# Nanobody substitutions against a DUF2442 domain-containing protein

The target was a DUF2442 domain-containing protein from unclassified Gammaproteobacteria.

Target sequence: MIAKVQDLKISASHEGIAEVLLTIKHDNGGLTQVPLDYFAITSLMESCQVESIEGIVGTEWDKVRDAIESSHNR

Starting nanobody, numbered sequentially: QVQLQESGGGLVQAGGSLRLSCAASGRSVGDLFFGWFRQAPGKEREFVATILMKFDFTYYTDSVKGRFTISRDNAKNTVYLQMNSLKPDDTAVYYCAAIGRERDSGGRLVRKTYWGQGTQVTVSS

Backbone model:
Amino acid sequence: MIAKVQDLKISASHEGIAEVLLTIKHDNGGLTQVPLDYFAITSLMESCQVESIEGIVGTEWDKVRDAIESSHNR
Amino acid sequence: QVQLQESGGGLVQAGGSLRLSCAASGRSVGDLFFGWFRQAPGKEREFVATILMKFDFTYYTDSVKGRFTISRDNAKNTVYLQMNSLKPDDTAVYYCAAIGRERDSGGRLVRKTYWGQGTQVTVSS
């Protein structure tokens, strides 16, 4: 089994902007936090073909990584 | 650059409703995240809600879920915040923000946030 998105969280920074933080669950039960900028979120939602953010729960890490890479071209 | 103008604030009784508008102008508005933030006197600015202009992505802070709805009109480049069941604790200056990226002089993408001037919302008990 490969690492998957377990949960996501939006929080406000002191600068007054929302940040998205993914919780990735690995096969060994370990958790990793991955911050996304808004462009990475856009690329991820396009790649998953979802209209709501909740639809990215369960997405494999490879898809998240590829979306982050693709966001650099936006 | 992006310029933002909020409107729709005012005085309302508890339990009432208001709709805030944020009109955006300038280049590169179609790929931006838009958000509403608020700041009560003596408190730090806090996140309220966010929307992508391209997708039906929305997210709300817990204290407004079920009461506030963020929406957009892409033809008018405008984002809205429908605020229902207002409480005195919702009293604040409400700010619209747009978040994007720009390349700096070295070609690196850096985050850029654009803020409106704010609109006052006052909820009387």

All structures and binding effects described here were computed, not observed experimentally.

## 1. F33V/Y59V

Valine replaced the nanobody's Phe33 (CDR1) and Tyr59 (CDR2), whose contacts were unknown because the starting design had no reliable pose. The variant ranked higher and became the current lead. Val33 packed on target Tyr38, and Val59 on target Ala18. Smaller side chains may have allowed a closer approach, though neither substitution was isolated.

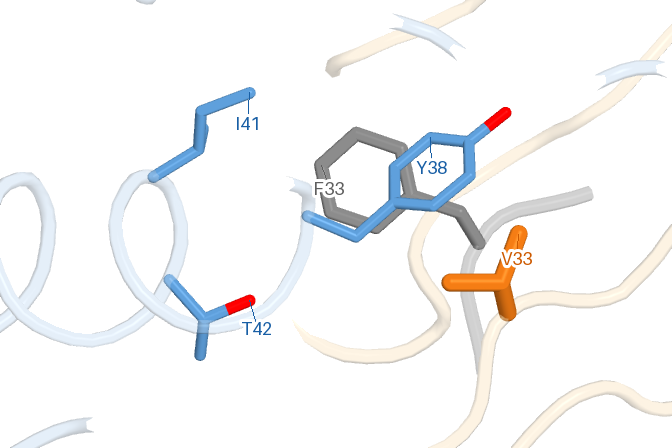
F33V near target Tyr38, Ile41 and Thr42, with the old side chain gray, the new one orange and target residues blue. Throughout, dashed lines are the polar contacts of just the one model drawn; some don't hold up in repeat predictions, and the text doesn't count them.

## 2. D31I/V33T

In CDR1, Asp31 formed a salt bridge with target Arg74 but lay near the like-charged Glu46, while Val33 packed on target Tyr38. Substituting both ranked far lower, leaving the current lead in place. No dependable pose emerged. Either the missing salt bridge or a polar hydroxyl against Tyr38 could have been responsible.

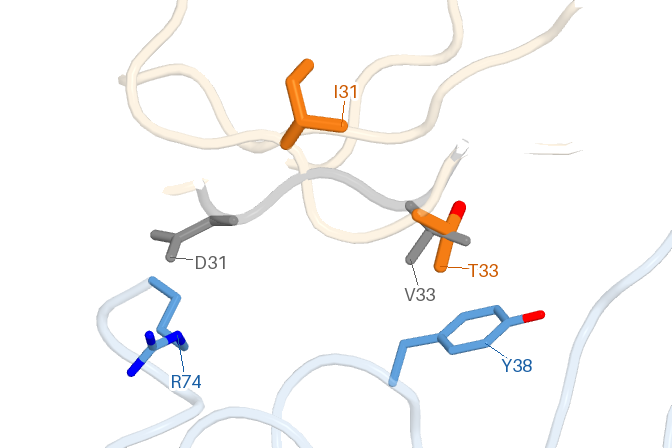
D31I/V33T laid onto the earlier pose, with target Tyr38 and Arg74.

## 3. F55I/R111L

Phe55 (CDR2) lay against target Thr42, Met45 and Glu46, and Arg111 (CDR3) against target Ile17. With aliphatic replacements, the design scored far below the current lead and was dropped. Its placement was uncertain, so the loss could not be traced to either site.

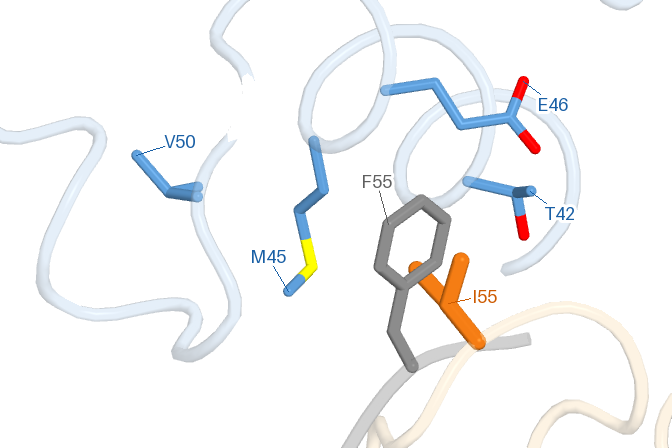
F55I beside target Thr42, Met45, Glu46 and Val50.

## 4. F55V

Phe55, on the target helix bearing Thr42, Met45 and Glu46, was shortened to valine. This was predicted to stabilize the complex and was carried forward. Val55 still touched Thr42 and Met45, and binder Leu52 reached target Ile41. Binder Asp31 no longer lay near Glu46, although Lys54 lost its salt bridge to that residue. The smaller side chain probably let CDR2 settle more comfortably on the helix.

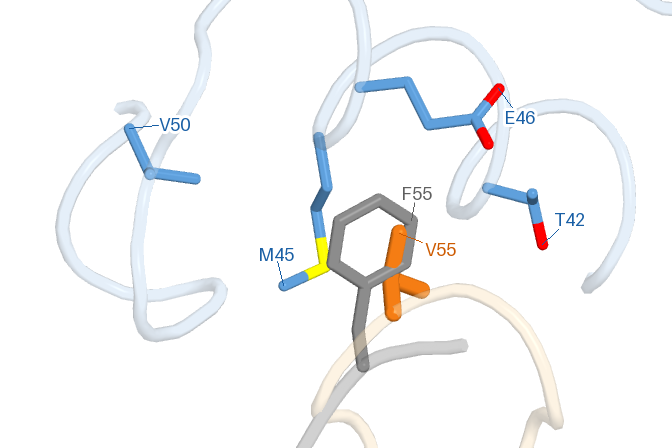
F55V beside target Thr42, Met45, Glu46 and Val50.

## 5. R101Y/K112W

In CDR3, Arg101 packed on target Phe39 and hydrogen-bonded to the target's Ser71 backbone, whereas Lys112 had no consistent partner. The substituted design ranked about level with the current lead and was not adopted. Tyr101 kept only the Phe39 contact. Trp112 packed on target Gly16 and Ile17 and hydrogen-bonded to the Glu15 backbone. Elsewhere, binder Ile99 reached target Tyr38, but Asp31 lost target Arg74 and Phe47 lost target His14. Gains and losses apparently cancelled.

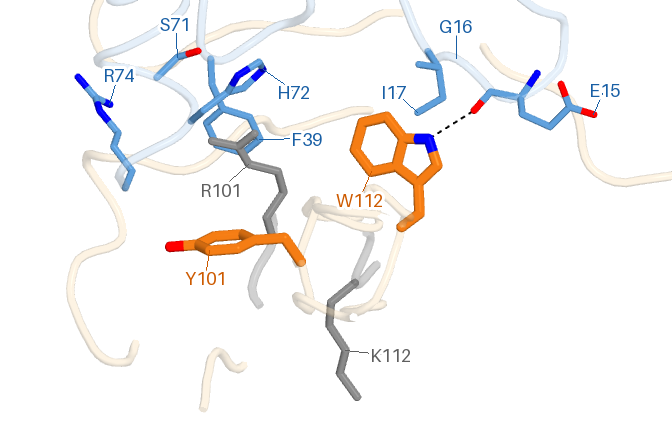
R101Y/K112W with target Glu15, Gly16, Ile17, Phe39 and Ser71.

## 6. R101Y/T113A

Tyrosine again replaced Arg101, the partner of target Phe39 and Ser71, while alanine replaced Thr113, a CDR3 residue without stable target contacts. The pair ranked far lower and was discarded. No reliable pose remained, and alanine offered little to replace arginine's hydrogen bond.

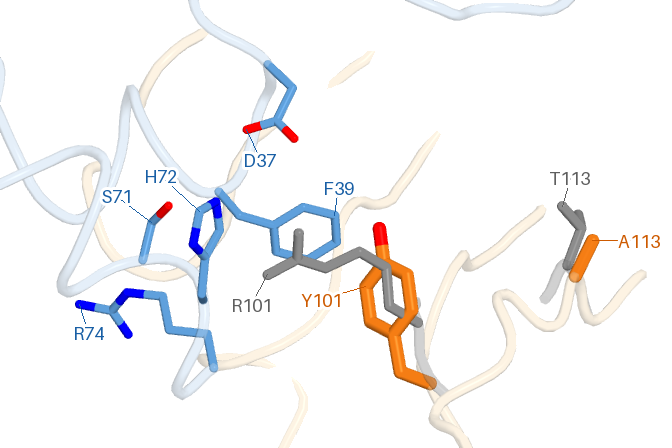
R101Y/T113A laid onto the earlier pose, with target Phe39, Ser71 and Arg74.

## 7. I99K/R101Y

The same substitution at Arg101 was combined with lysine at Ile99, which sat in CDR3 without a regular target partner. This design scored far below the current lead and was set aside. It could not be placed with confidence, leaving lysine's own effect unclear.

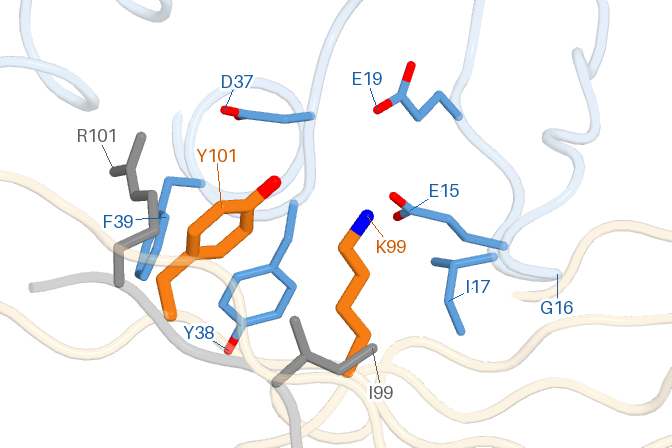
I99K/R101Y near target Ile17, Asp37, Tyr38 and Phe39.

## 8. S28I/R101Y

Here R101Y accompanied isoleucine at Ser28, a CDR1 residue with no lasting target contact. A much lower ranking followed, and the current lead stood. The pose was again undefined, casting suspicion on the shared substitution.

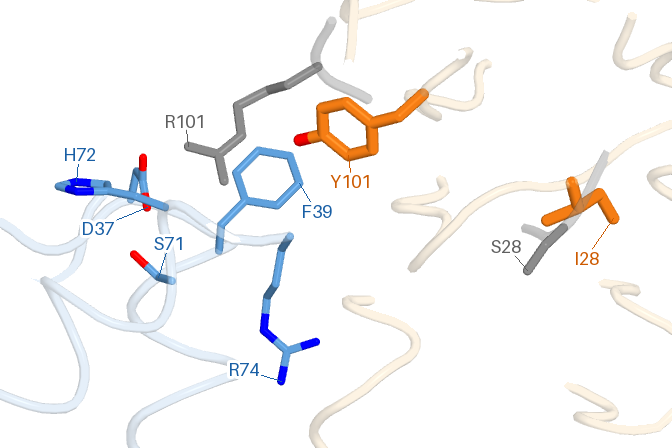
S28I/R101Y laid onto the earlier pose, with target Phe39, Ser71 and Arg74.

## 9. R101Y

Arg101, with its contacts to target Phe39 and Ser71, was now substituted alone. The variant ranked far lower and was not kept. R101Y by itself thus sufficed to unsettle the pose, perhaps because this lead depended on arginine's hydrogen bond. Comparison with design 5 indicated that K112W had compensated.

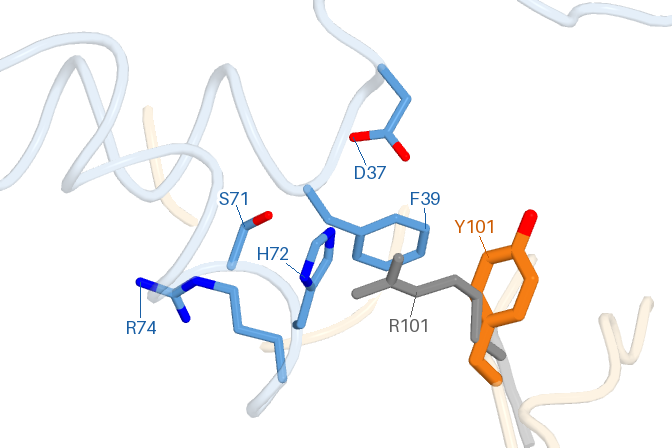
R101Y laid onto the earlier pose, with target Asp37, Phe39 and Ser71.

## 10. L52I/V55I

Isoleucine replaced two CDR2 residues: Leu52, which touched target Tyr38 and Ile41, and Val55, which touched target Thr42 and Met45. The result scored far below the current lead and went no further. No credible pose was found. Altered branching at 52 or extra bulk at 55 may have spoiled a close fit, despite the similar chemistry.

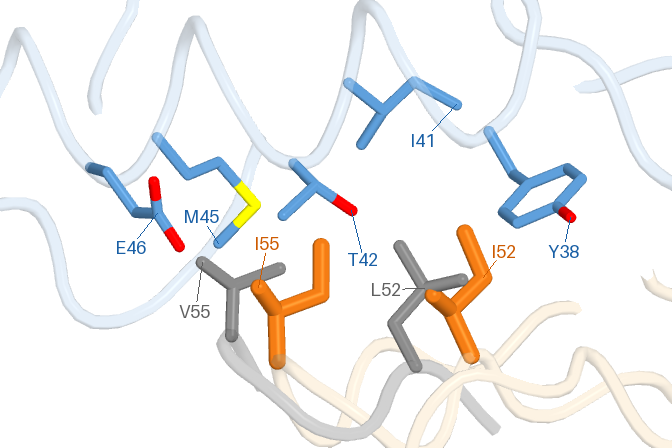
L52I/V55I against target Tyr38, Ile41, Thr42 and Met45.

## 11. V59Y/G106S

Val59, which grazed target Ile10, Ala12 and Ala18, reverted to tyrosine, and serine replaced Gly106, a CDR3 residue without steady target contacts. The design ranked far lower and was abandoned. Like the Tyr59-bearing starting design, it lacked a reliable pose. The ring may have crowded the target's strands, although serine could also have restricted CDR3.

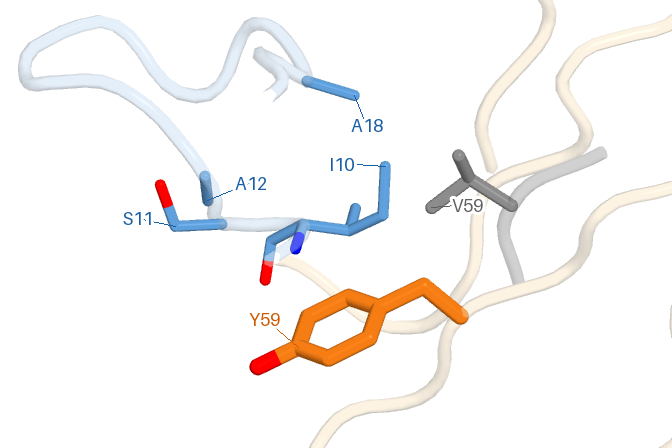
V59Y near target Ile10, Ala12 and Ala18.

## 12. I99K/K112W

Ile99 and Lys112, neither consistently touching the target, were substituted together. The design scored above the current lead and replaced it. Lys99 packed on target Ile17, while Trp112 again covered target Gly16 and Ile17 and hydrogen-bonded to the Glu15 backbone. Binder Val33 reached target Phe39, and Arg103 gained a salt bridge with target Asp37 and packing on His72. Tryptophan's broad ring and hydrogen-bond donor plausibly anchored CDR3, though lysine may have contributed.

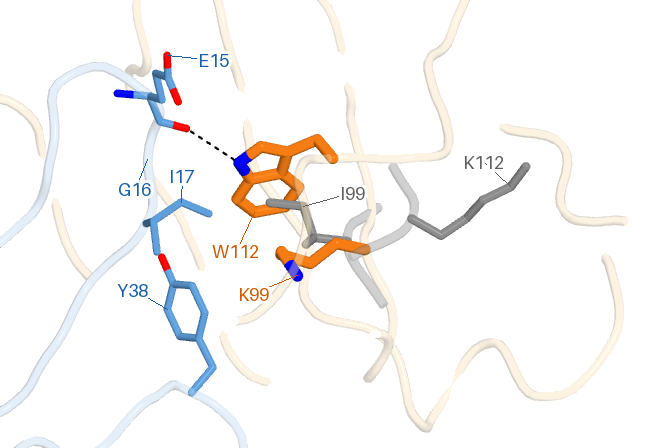
I99K/K112W with target Glu15, Gly16, Ile17 and Tyr38, the old binder laid onto the new pose.

## 13. R101Y

In the new lead, Arg101 still contacted target Phe39 and the Ser71 backbone. Tyrosine was predicted to destabilize the complex greatly and was not retained. Tyr101 packed on target Phe39 and Thr42 and hydrogen-bonded to the latter. Despite small gains in CDR2, binder Thr50 lost its hydrogen bond to target Tyr38, Phe57 left Tyr38, and Val33 left Phe39. The nanobody seemed to have shifted at the expense of this aromatic patch.

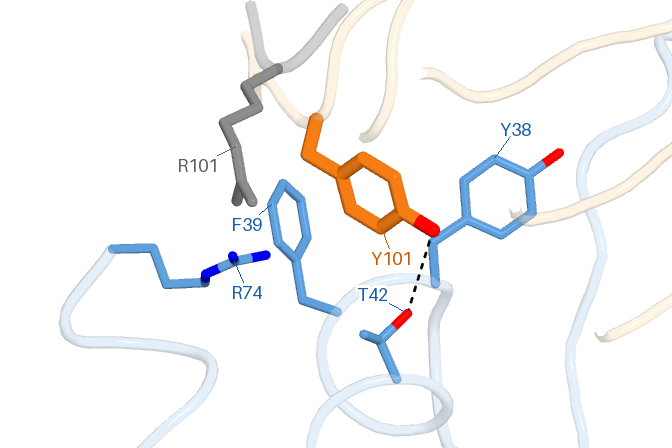
R101Y with target Tyr38, Phe39, Thr42 and Arg74, the old binder laid onto the new pose.

## 14. D56P/R111P

Proline replaced Asp56 (CDR2), which brushed target Met45, Glu51 and Ser52, and Arg111, which by now had no stable partner. This design ranked higher and became the current lead. Pro56 packed on Met45 and Glu51, and binder Phe57 also reached Met45; Pro111 made no consistent contact. Removing a negative charge near Glu51 or stiffening either loop may have helped.

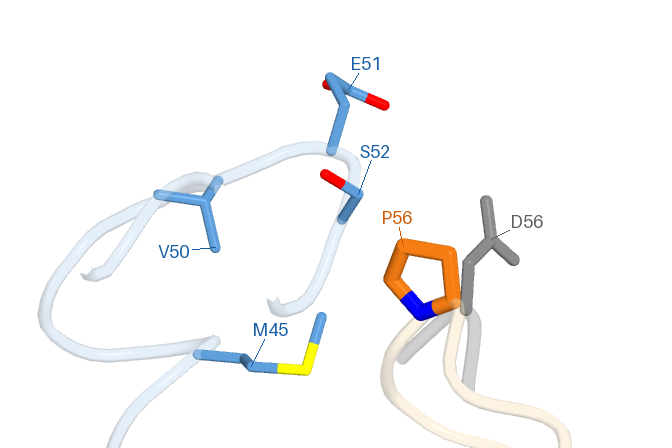
D56P beside target Met45, Val50, Glu51 and Ser52.

## 15. D31I/R101Y

Asp31 now only skimmed target Phe39, while Arg101 retained its contacts with Phe39 and Ser71. Their joint substitution scored above the current lead and was carried forward. Ile31 had no steady partner, but Tyr101 packed on target Phe39 and Arg74. Binder Leu32 gained target Tyr38 and Phe39, and Lys54 packed on target Glu46, while Val33 left Phe39 and Lys99 left target Ile17. Ile31, the inherited prolines or both may have permitted a pose that accommodated tyrosine.

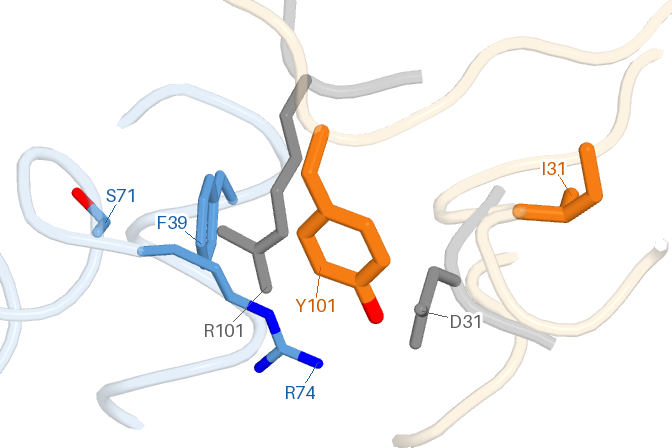
D31I/R101Y near target Phe39, Ser71 and Arg74.

## 16. R103L

Arg103 (CDR3) formed a salt bridge with target Asp37, packed on Phe39 and His72, and hydrogen-bonded to Ser71. Leucine ranked lower, so arginine stayed. Leu103 merely grazed target Arg74. Binder Thr50 and Leu109 also lost packing on target Tyr38, and Lys54 lost its restored salt bridge with target Glu46. A shorter, nonpolar side chain evidently could not replace arginine's polar network.

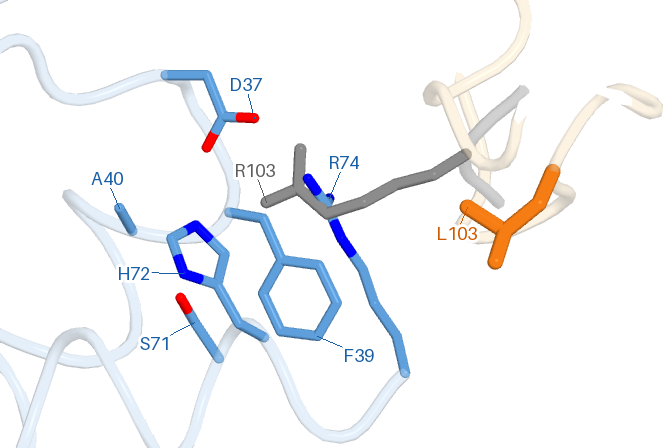
R103L near target Asp37, Phe39, Ser71, His72 and Arg74.

## 17. L32W/Y101Q

Leu32 (CDR1) rested on target Tyr38 and Phe39, and Tyr101 on target Phe39 and Arg74. With tryptophan and glutamine in their places, the design scored far below the current lead and was rejected. Trp32 touched target Phe39, Thr42 and Arg74 but not Tyr38, and Gln101 kept only Phe39. Binder Val59 gained strand contacts, but Lys54 lost target Glu46 and Arg103 lost a hydrogen bond to target Ser71. Added bulk at 32 or the missing ring at 101 may have displaced the loops.

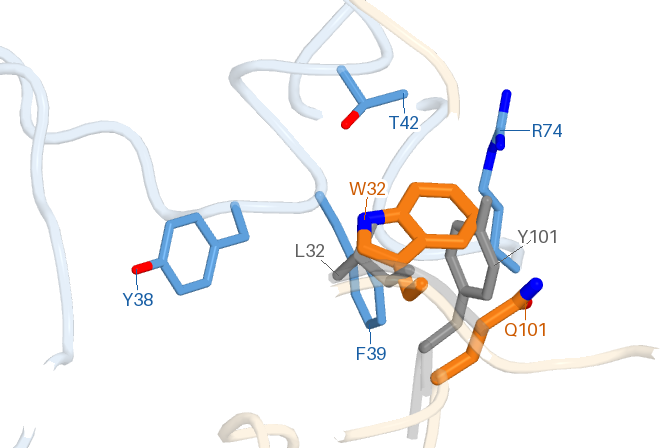
L32W/Y101Q with target Tyr38, Phe39, Thr42 and Arg74.

## What the predictions favor

Design 15 was the best overall, ranking far above the start with a confidently modelled interface. It carried D31I, F33V, F55V, D56P, Y59V, I99K, R101Y, R111P and K112W.

Final sequence: QVQLQESGGGLVQAGGSLRLSCAASGRSVGILVFGWFRQAPGKEREFVATILMKVPFTVYTDSVKGRFTISRDNAKNTVYLQMNSLKPDDTAVYYCAAKGYERDSGGRLVPWTYWGQGTQVTVSS

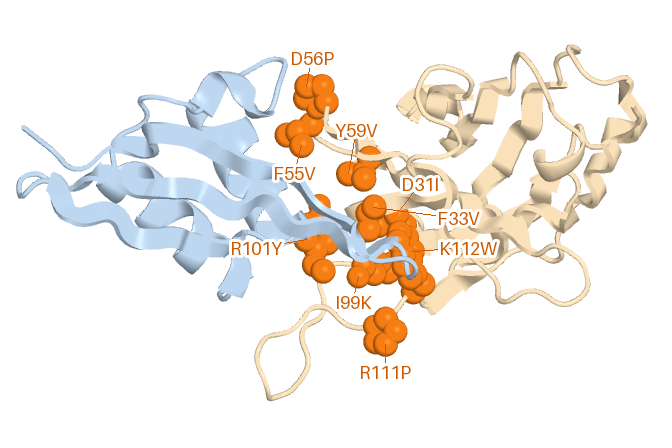
The final complex, with the target pale blue, the binder pale orange and side chains differing from the start as orange spheres.

The predictions favor nonpolar packing around target Tyr38 and Phe39, supplied by binder Leu32, Val33, Leu52, Tyr101, Leu109 and the hydrocarbon stem of Lys99, with Thr50 hydrogen-bonding to Tyr38. Around target Met45, they favor compact Val55 and Pro56 beside aromatic Phe57. Positive side chains suit the target's acidic groups, with Arg103 meeting Asp37 and Lys54 meeting Glu46. The target's loop around His14 and Glu15 suits aromatic residues: Trp112 and framework Phe37 and Phe47.

The clearest things to avoid are phenylalanine at binder position 55 and leucine in place of Arg103. Bulk at 32 or 59, threonine at 33 and isoleucine at 52 or 55 are also suspect, on weaker evidence from paired substitutions. Tyrosine at 101 is favored only in the company of the other final substitutions, having ranked far lower whenever it was introduced alone.